The target is human lysosomal thioesterase PPT2: SYKPVIVVHGLFDSSYSFRHLLEYINETHPGTVVTVLDLFDGRESLRPLWEQVQGFREAVVPIMAKAPQGVHLICYSQGGLVCRALLSVMDDHNVDSFISLSSPQMGQYGDTDYLKWLFPTSMRSNLYRICYSPWGQEFSICNYWHDPHHDDLYLNASSFLALINGERDHPNATVWRKNFLRVGHLVLIGGPDDGVITPWQSSFFGFYDANETVLEMEEQLVYLRDSFGLKTLLARGAIVRCPMAGISHTAWHSNRTLYETCIEPWLS

The starting binder is an antibody Fv, numbered sequentially along each chain: VH: QVQLVQSGAEVKKPGSSVKVSCKASGGTFSNYAISWVRQAPGQGLEYLGYIIPIYGTANYNEKFKGRVTITADKSTSTAYMELSSLRSEDTAVYYCARGSKYFDSTPYYMDVWGQGTMVTVSS VL: DVVMTQSPLSLPVTLGQPASISCRSSQSLVHSDGNTYLYWFQQRPGQSPRRLIYKVSNRDSGVPDRFSGSGSGTDFTLKISRVEAEDVGVYYCMQGTYWPPTFGQGTKLEIK

Modelled complex:
Amino acid sequence: SYKPVIVVHGLFDSSYSFRHLLEYINETHPGTVVTVLDLFDGRESLRPLWEQVQGFREAVVPIMAKAPQGVHLICYSQGGLVCRALLSVMDDHNVDSFISLSSPQMGQYGDTDYLKWLFPTSMRSNLYRICYSPWGQEFSICNYWHDPHHDDLYLNASSFLALINGERDHPNATVWRKNFLRVGHLVLIGGPDDGVITPWQSSFFGFYDANETVLEMEEQLVYLRDSFGLKTLLARGAIVRCPMAGISHTAWHSNRTLYETCIEPWLS
Amino acid sequence: QVQLVQSGAEVKKPGSSVKVSCKASGGTFSNYAISWVRQAPGQGLEYLGYIIPIYGTANYNEKFKGRVTITADKSTSTAYMELSSLRSEDTAVYYCARGSKYFDSTPYYMDVWGQGTMVTVSS
Amino acid sequence: DVVMTQSPLSLPVTLGQPASISCRSSQSLVHSDGNTYLYWFQQRPGQSPRRLIYKVSNRDSGVPDRFSGSGSGTDFTLKISRVEAEDVGVYYCMQGTYWPPTFGQGTKLEIK
Repeated sequence: SYKPVIVVHGLFDSSYSFRHLLEYINETHPGTVVTVLDLFDGRESLRPLWEQVQGFREAVVPIMAKAPQGVHLICYSQGGLVCRALLSVMDDHNVDSFISLSSPQMGQYGDTDYLKWLFPTSMRSNLYRICYSPWGQEFSICNYWHDPHHDDLYLNASSFLALINGERDHPNATVWRKNFLRVGHLVLIGGPDDGVITPWQSSFFGFYDANETVLEMEEQLVYLRDSFGLKTLLARGAIVRCPMAGISHTAWHSNRTLYETCIEPWLS
Repeated sequence: QVQLVQSGAEVKKPGSSVKVSCKASGGTFSNYAISWVRQAPGQGLEYLGYIIPIYGTANYNEKFKGRVTITADKSTSTAYMELSSLRSEDTAVYYCARGSKYFDSTPYYMDVWGQGTMVTVSS
Repeated sequence: DVVMTQSPLSLPVTLGQPASISCRSSQSLVHSDGNTYLYWFQQRPGQSPRRLIYKVSNRDSGVPDRFSGSGSGTDFTLKISRVEAEDVGVYYCMQGTYWPPTFGQGTKLEIK
């Protein structure tokens, strides 16, 4: 039989968004138990990411306990950051495949309708003034805001991303790395036509330097220092990169070709 | 400076296929999107699709989905566009153009264009 | 698809006089990265298109300063301050913010 699958949604999202993904899994892996976690829906997805990690942790424990052979995670957009932090803080997780669907893994530096709704007069060049304040860090979007022109403020103020990336010292960093490395496969999915994740290469742990030139994963300090295990995972052959053109941000979980190419092979 | 040189003109029968090549010289190839655009005689420009050679990732305008295939050979710095099930309305000049580096927000920059390849579909 | 509408479609101009070409998009072209991916191309008779302007107002290398681009949101303009004989051809706007990229119908500039 197939390992159970746990699905974690993104910003302003809910469990209903994954109905097509559920259909695809049922067709190719009949009998698979799939749980789409119905937590922090809609506006609740703006709560601090550490708060969300705690809630999702509580929800996954009984699912993992019932499946000693392991589980798979499929995590969409903001949900991919929640899942990565989850894998770091849980010393007892049994995740085989961590499948990241167009998640801003190295952060976000792009204007979106959601940011304009929250901060209507702000632009990406000045949003650091809001996001890198204690008040701003109470919003999930700001927890992974990564302004390449204010790296000193990011490193100082980020309550979430700089910590789980090992960019700022933390007493638990060694344990978090050990826990994350217990994952069987890290499957990174994204593409140039996403339209929201900026740069889109953030889904593959790429990101802007100070000149807004994108550096690939292997050029990032967090990779080179192996701060949370990326270099070790790549050397182990555990990182799968599955880019796909032509998919907009809201379509990753409802595209059959994407599912068959990038997701299905990893749902053993 | 980068130059894009395309294969020569072709005359094809309806129902057949055509494969147009686009060779890049004088610059890096794999890091840039290569776009394909066509222009029917006396008409405007129509975007077909692109490929990002370093990833092998291609995307196609839905209008041509199922009939167009875009590929690349990094070792020869050459992109290819193949159009199948040709019709008389596919008679056009087909251009390749260098798009943005795959690091940019969009791949559609098209700063350097090939000379064009005339494809004539007639019985 | 984003519809790009150019006006005029035919533009006869006296040598040395200004010319102005309008391009309107069916939706805002402002990308999440703050840029507006609006381009202008020139196609001289018998030649491949040549990019003149990228991201609304930036001239490409080798493009004369008599060409200028402006606009925002959905409304864009290409201006030629003093038309010269070599400017004869068809001018296209294109948006690159949304998939698929789409072109305007073209504006044929002629010397009268």

All complexes described here are modelled, and every binding outcome is a prediction rather than a measurement.

The first step mutates the heavy chain (H: marks heavy-chain residues, L: light-chain residues, and target residues have no prefix). Once H:I54->E and H:S105->W are made, the binder is predicted to grip PPT2 as poorly as the starting design does. Neither settles into a reliable pose, so no contacts can be compared, and the starting design stays.

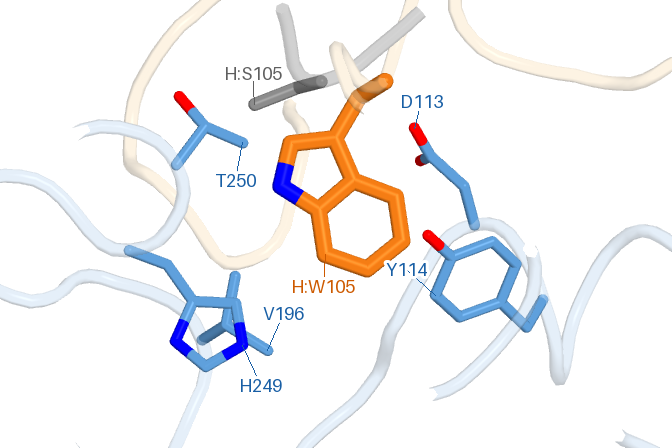
H:S105->W near D113, Y114, V196, H249 and T250, with the old binder overlaid on the new pose, the old side chain gray, the new one orange and target residues blue. Here and below, any dashes link polar atoms that lie close in one sampled model; the text counts only contacts that most of the models share.

The H:A58->I and H:Y102->W variant is expected to perform on par with the starting design. Its placement on the target is just as uncertain, and both mutations are dropped.

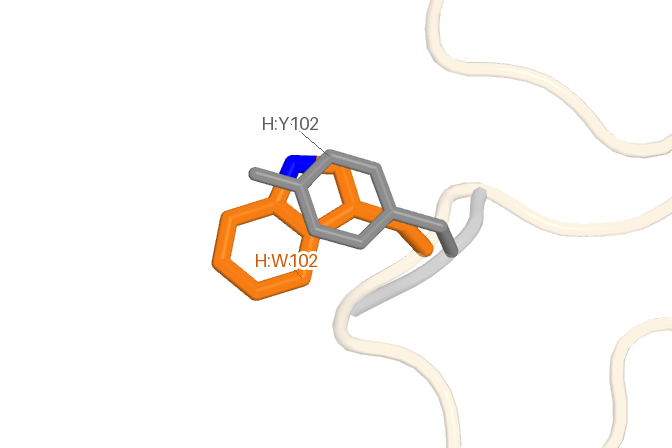
H:Y102->W, with the old binder overlaid on the new pose.

With H:T57->Y and H:Y102->H, predicted binding is unaffected. There is still no defined interface, and the starting design remains the best so far.

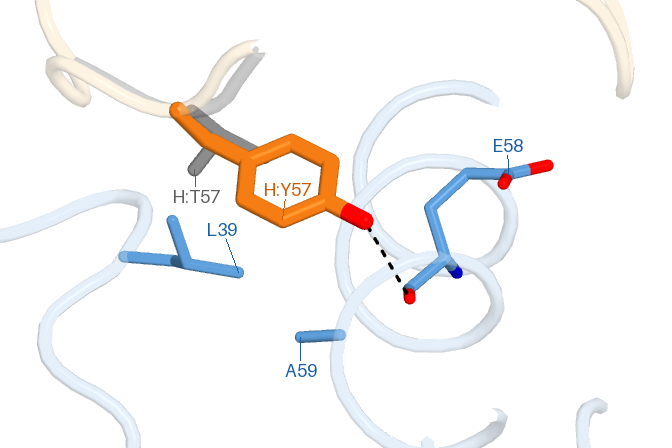
H:T57->Y in overlay, near L39, E58 and A59.

Compared with the starting design, the binder carrying H:A58->T and H:S105->W shows a large gain in predicted affinity. A defined pose appears, in which H:W105 lies against W200, F204 and P243, while H:T58 grazes M244 and T257. A broad indole ring plausibly suits this patch of aromatic and proline rings, although the same tryptophan does not help in the first step, so the gain belongs to the pair. Both mutations are kept.

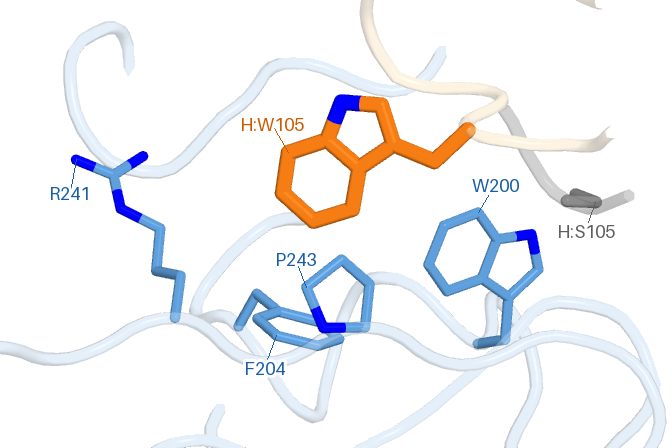
H:S105->W in overlay, with W200, F204, R241 and P243.

Once H:I54->E, H:Y102->W and H:T106->L are made alongside the reversions H:T58->A and H:W105->S, the binder is predicted to grip far more tightly than the best design so far. H:W102 takes over W200, F204 and P243, whereas the tyrosine it replaces only brushes E219, and H:S105 retains just a glancing contact with W200. H:L106 rests on P192 as the threonine does, H:A58 still grazes M244 and T257, and H:E54, like the isoleucine, has no stable partner. The patch may be better served by a tryptophan at H:102, but context matters, since that residue brings no benefit alongside H:A58->I. All five mutations carry forward.

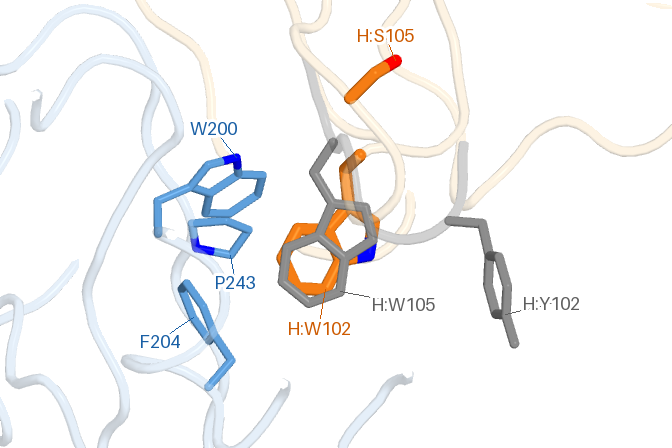
H:Y102->W and H:W105->S in overlay, with W200, F204 and P243.

Against PPT2, the H:N31->S and H:L106->T variant is computed to perform on par with the best design so far. Neither residue at H:31 engages the target. H:T106 loses the leucine's contact with P192 while H:W102 gains one with R241, which suggests that the leucine is dispensable. The variant is not adopted.

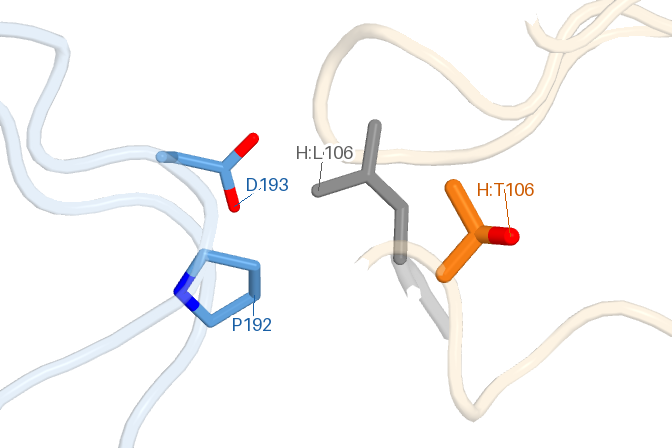
H:L106->T, with P192 and D193.

With H:F103->Y and H:L106->T, modelled binding is essentially unaffected. H:F103 packs against Q201, V214, L215 and E216; the tyrosine packs only against E216 but preserves the hydrogen bond from its backbone to Q201. Contact between H:106 and P192 thins, and L:S32 loses its hydrogen bond to the G195 backbone. These losses appear tolerable, but neither mutation is retained.

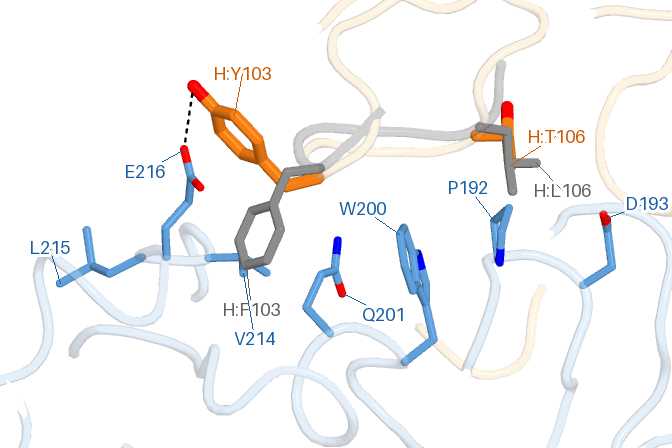
H:F103->Y and H:L106->T, with P192, Q201, V214, L215 and E216.

Compared with the best design so far, the binder carrying H:F103->L and H:L106->T shows a large loss of predicted affinity. It differs from the preceding variant only at H:103, which isolates the leucine as the cause. The backbone bond to Q201 survives, but the side chain now lies against W200 and F204, and H:D104 comes close to the likewise negative E216. An aromatic ring here probably holds the loop in an arrangement that avoids this repulsion. The variant is discarded.

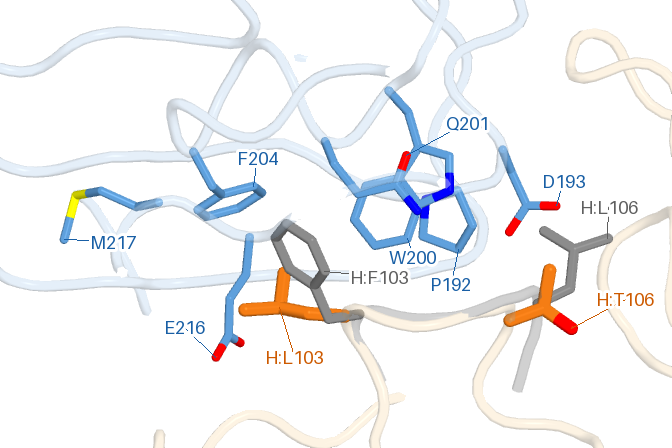
H:F103->L and H:L106->T, with P192, W200, Q201, F204 and E216.

Once H:T57->I and H:L106->T are made, the binder is expected to grip far more loosely than the best design so far, and it can no longer be placed reliably. H:T57 sits against C242 and P243 and hydrogen-bonds to the P243 backbone. Isoleucine is similarly branched but is larger and has no hydroxyl. Since H:L106->T is tolerated in other variants, losing this small polar side chain at H:57 is the likely cause. Both mutations are dropped.

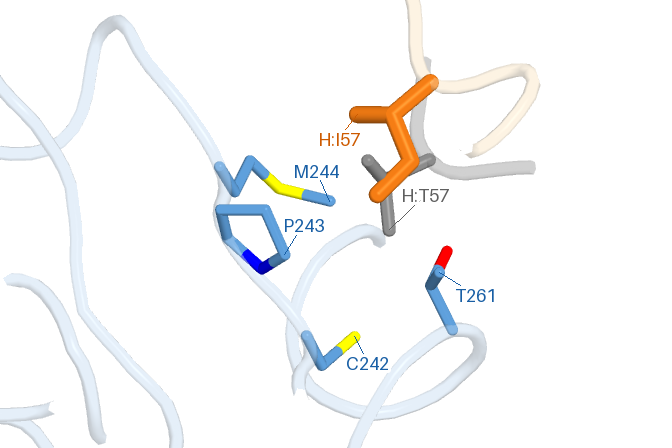
H:T57->I, with C242, P243, M244 and T261.

The variant combining H:A33->Y, H:L106->T, L:H31->R, L:S32->Y and L:Y98->R is predicted to perform far better than the best design so far. L:R31 keeps the histidine's hydrogen bond to the P192 backbone and adds a salt bridge with D193, which L:R98 now also brushes. Where L:S32 reaches only G195, L:Y32 covers G195, V196 and T198 and hydrogen-bonds to the I197 backbone. In the heavy chain, H:Y33 and H:Y108 newly meet A245, H:W102 reaches R241 and H:S105 bonds to Q201, while H:T106 lets go of P192. Positive charge near D193 and broader coverage of its loop plausibly contribute, though no mutation is isolated. All five are kept.

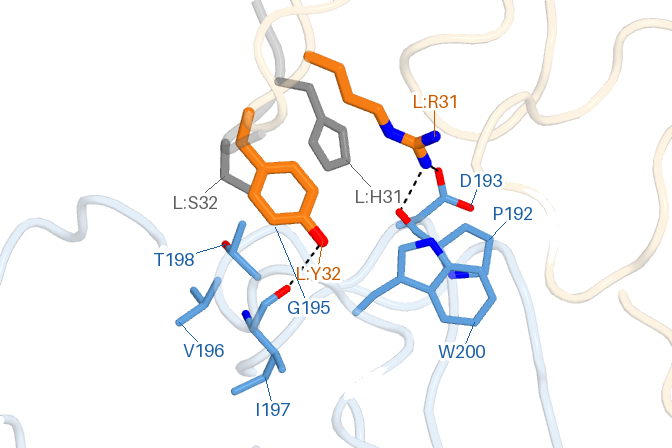
L:S32->Y and L:H31->R, with P192, D193, G195, V196, I197 and T198.

With H:G27->Y and L:V30->L, predicted binding is about the same. Neither position holds a lasting target contact before or after. Elsewhere, gains and losses seem to offset each other: H:T57 trades P243 for T261, for example, and H:P107 replaces H:Y108 against A245. The best design so far stands.

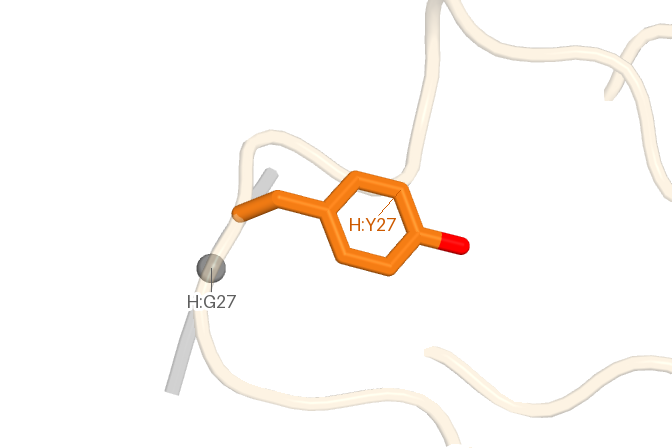
H:G27->Y, with no target residue near enough to be drawn.

Compared with the best design so far, the binder carrying H:N31->T and L:D33->T shows a slight loss of computed affinity. H:31 remains unengaged, and L:T33 makes a faint contact with T198 that the aspartate lacks. The neighbouring L:Y32 leaves G195 and V196 for D111, a shift that may cost more than a new hydrogen bond from H:K65 to T257 returns. The mutations are set aside.

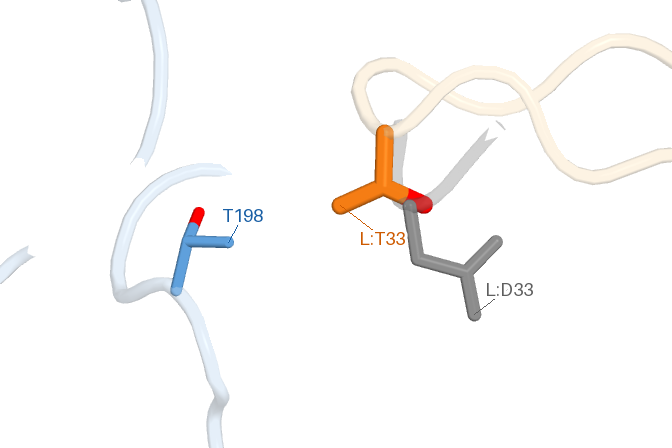
L:D33->T, with T198.

Once H:G27->Y, H:Y50->I and H:K101->R are made, the binder is predicted to grip more tightly than the best design so far. H:R101 forms a salt bridge with E216, where the lysine has no stable partner. H:I50 gives up the tyrosine's hydrogen bond to the A245 backbone but still packs there, although H:Y108 no longer does. The smaller side chain may let its loop settle closer, as H:T57 gains T261 and H:N59 meets M244 and bonds to the G246 backbone. H:Y27 stays off the interface, so the other two mutations are the likelier contributors. All three carry forward.

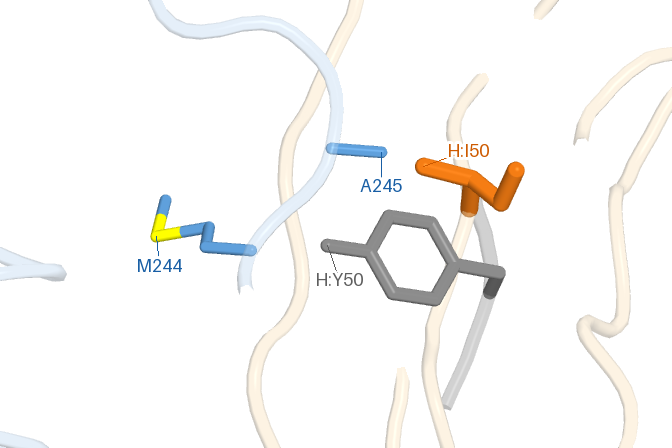
H:Y50->I, with M244 and A245.

Against PPT2, the H:I52->M variant is expected to perform on par with the best design so far. Methionine loses the isoleucine's contact with P243, and H:Y33, H:T57 and H:N59 also shed packing. A new hydrogen bond from the H:S105 backbone to W200 and packing of L:W99 against D193 may compensate. The isoleucine stays.

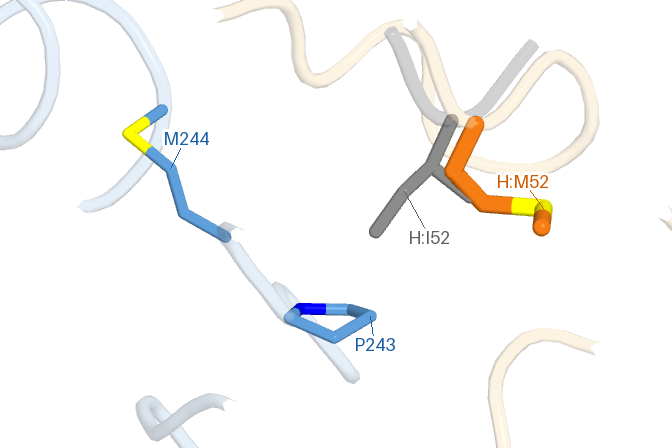
H:I52->M, with P243 and M244.

The best design overall, predicted to bind far better than the start, is the one completed by H:G27->Y, H:Y50->I and H:K101->R: VH: QVQLVQSGAEVKKPGSSVKVSCKASGYTFSNYYISWVRQAPGQGLEYLGIIIPEYGTANYNEKFKGRVTITADKSTSTAYMELSSLRSEDTAVYYCARGSRWFDSTPYYMDVWGQGTMVTVSS VL: DVVMTQSPLSLPVTLGQPASISCRSSQSLVRYDGNTYLYWFQQRPGQSPRRLIYKVSNRDSGVPDRFSGSGSGTDFTLKISRVEAEDVGVYYCMQGTRWPPTFGQGTKLEIK

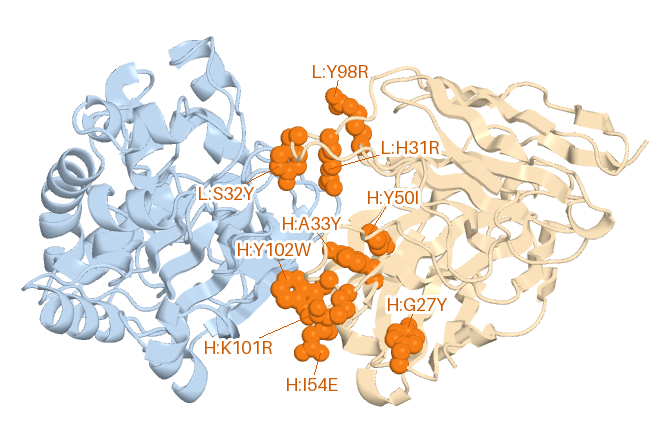
The whole final complex, with PPT2 pale blue, the binder pale orange and the side chains that differ from the start as orange spheres.

The predictions favor an aromatic core, with tryptophan at H:102 covering W200, F204, R241 and P243, and phenylalanine or tyrosine at H:103 lying against E216 while its backbone bonds to Q201. On one flank, they favor small hydrogen-bonding side chains, H:T57 and H:N59, along the backbone from P243 to G246, supported by packing from H:Y33, H:I50 and H:Y55. On the other, they favor a tyrosine at L:32 across G195 to T198. Arginines at L:31 and H:101 complement the acidic D193 and E216, although each enters as part of a group. H:27, H:52 and H:106 appear more permissive. The changes to avoid are leucine in place of the ring at H:103, isoleucine in place of the threonine at H:57 and, more tentatively, any that bring a negative charge near E216 or draw L:Y32 away from G195 and V196.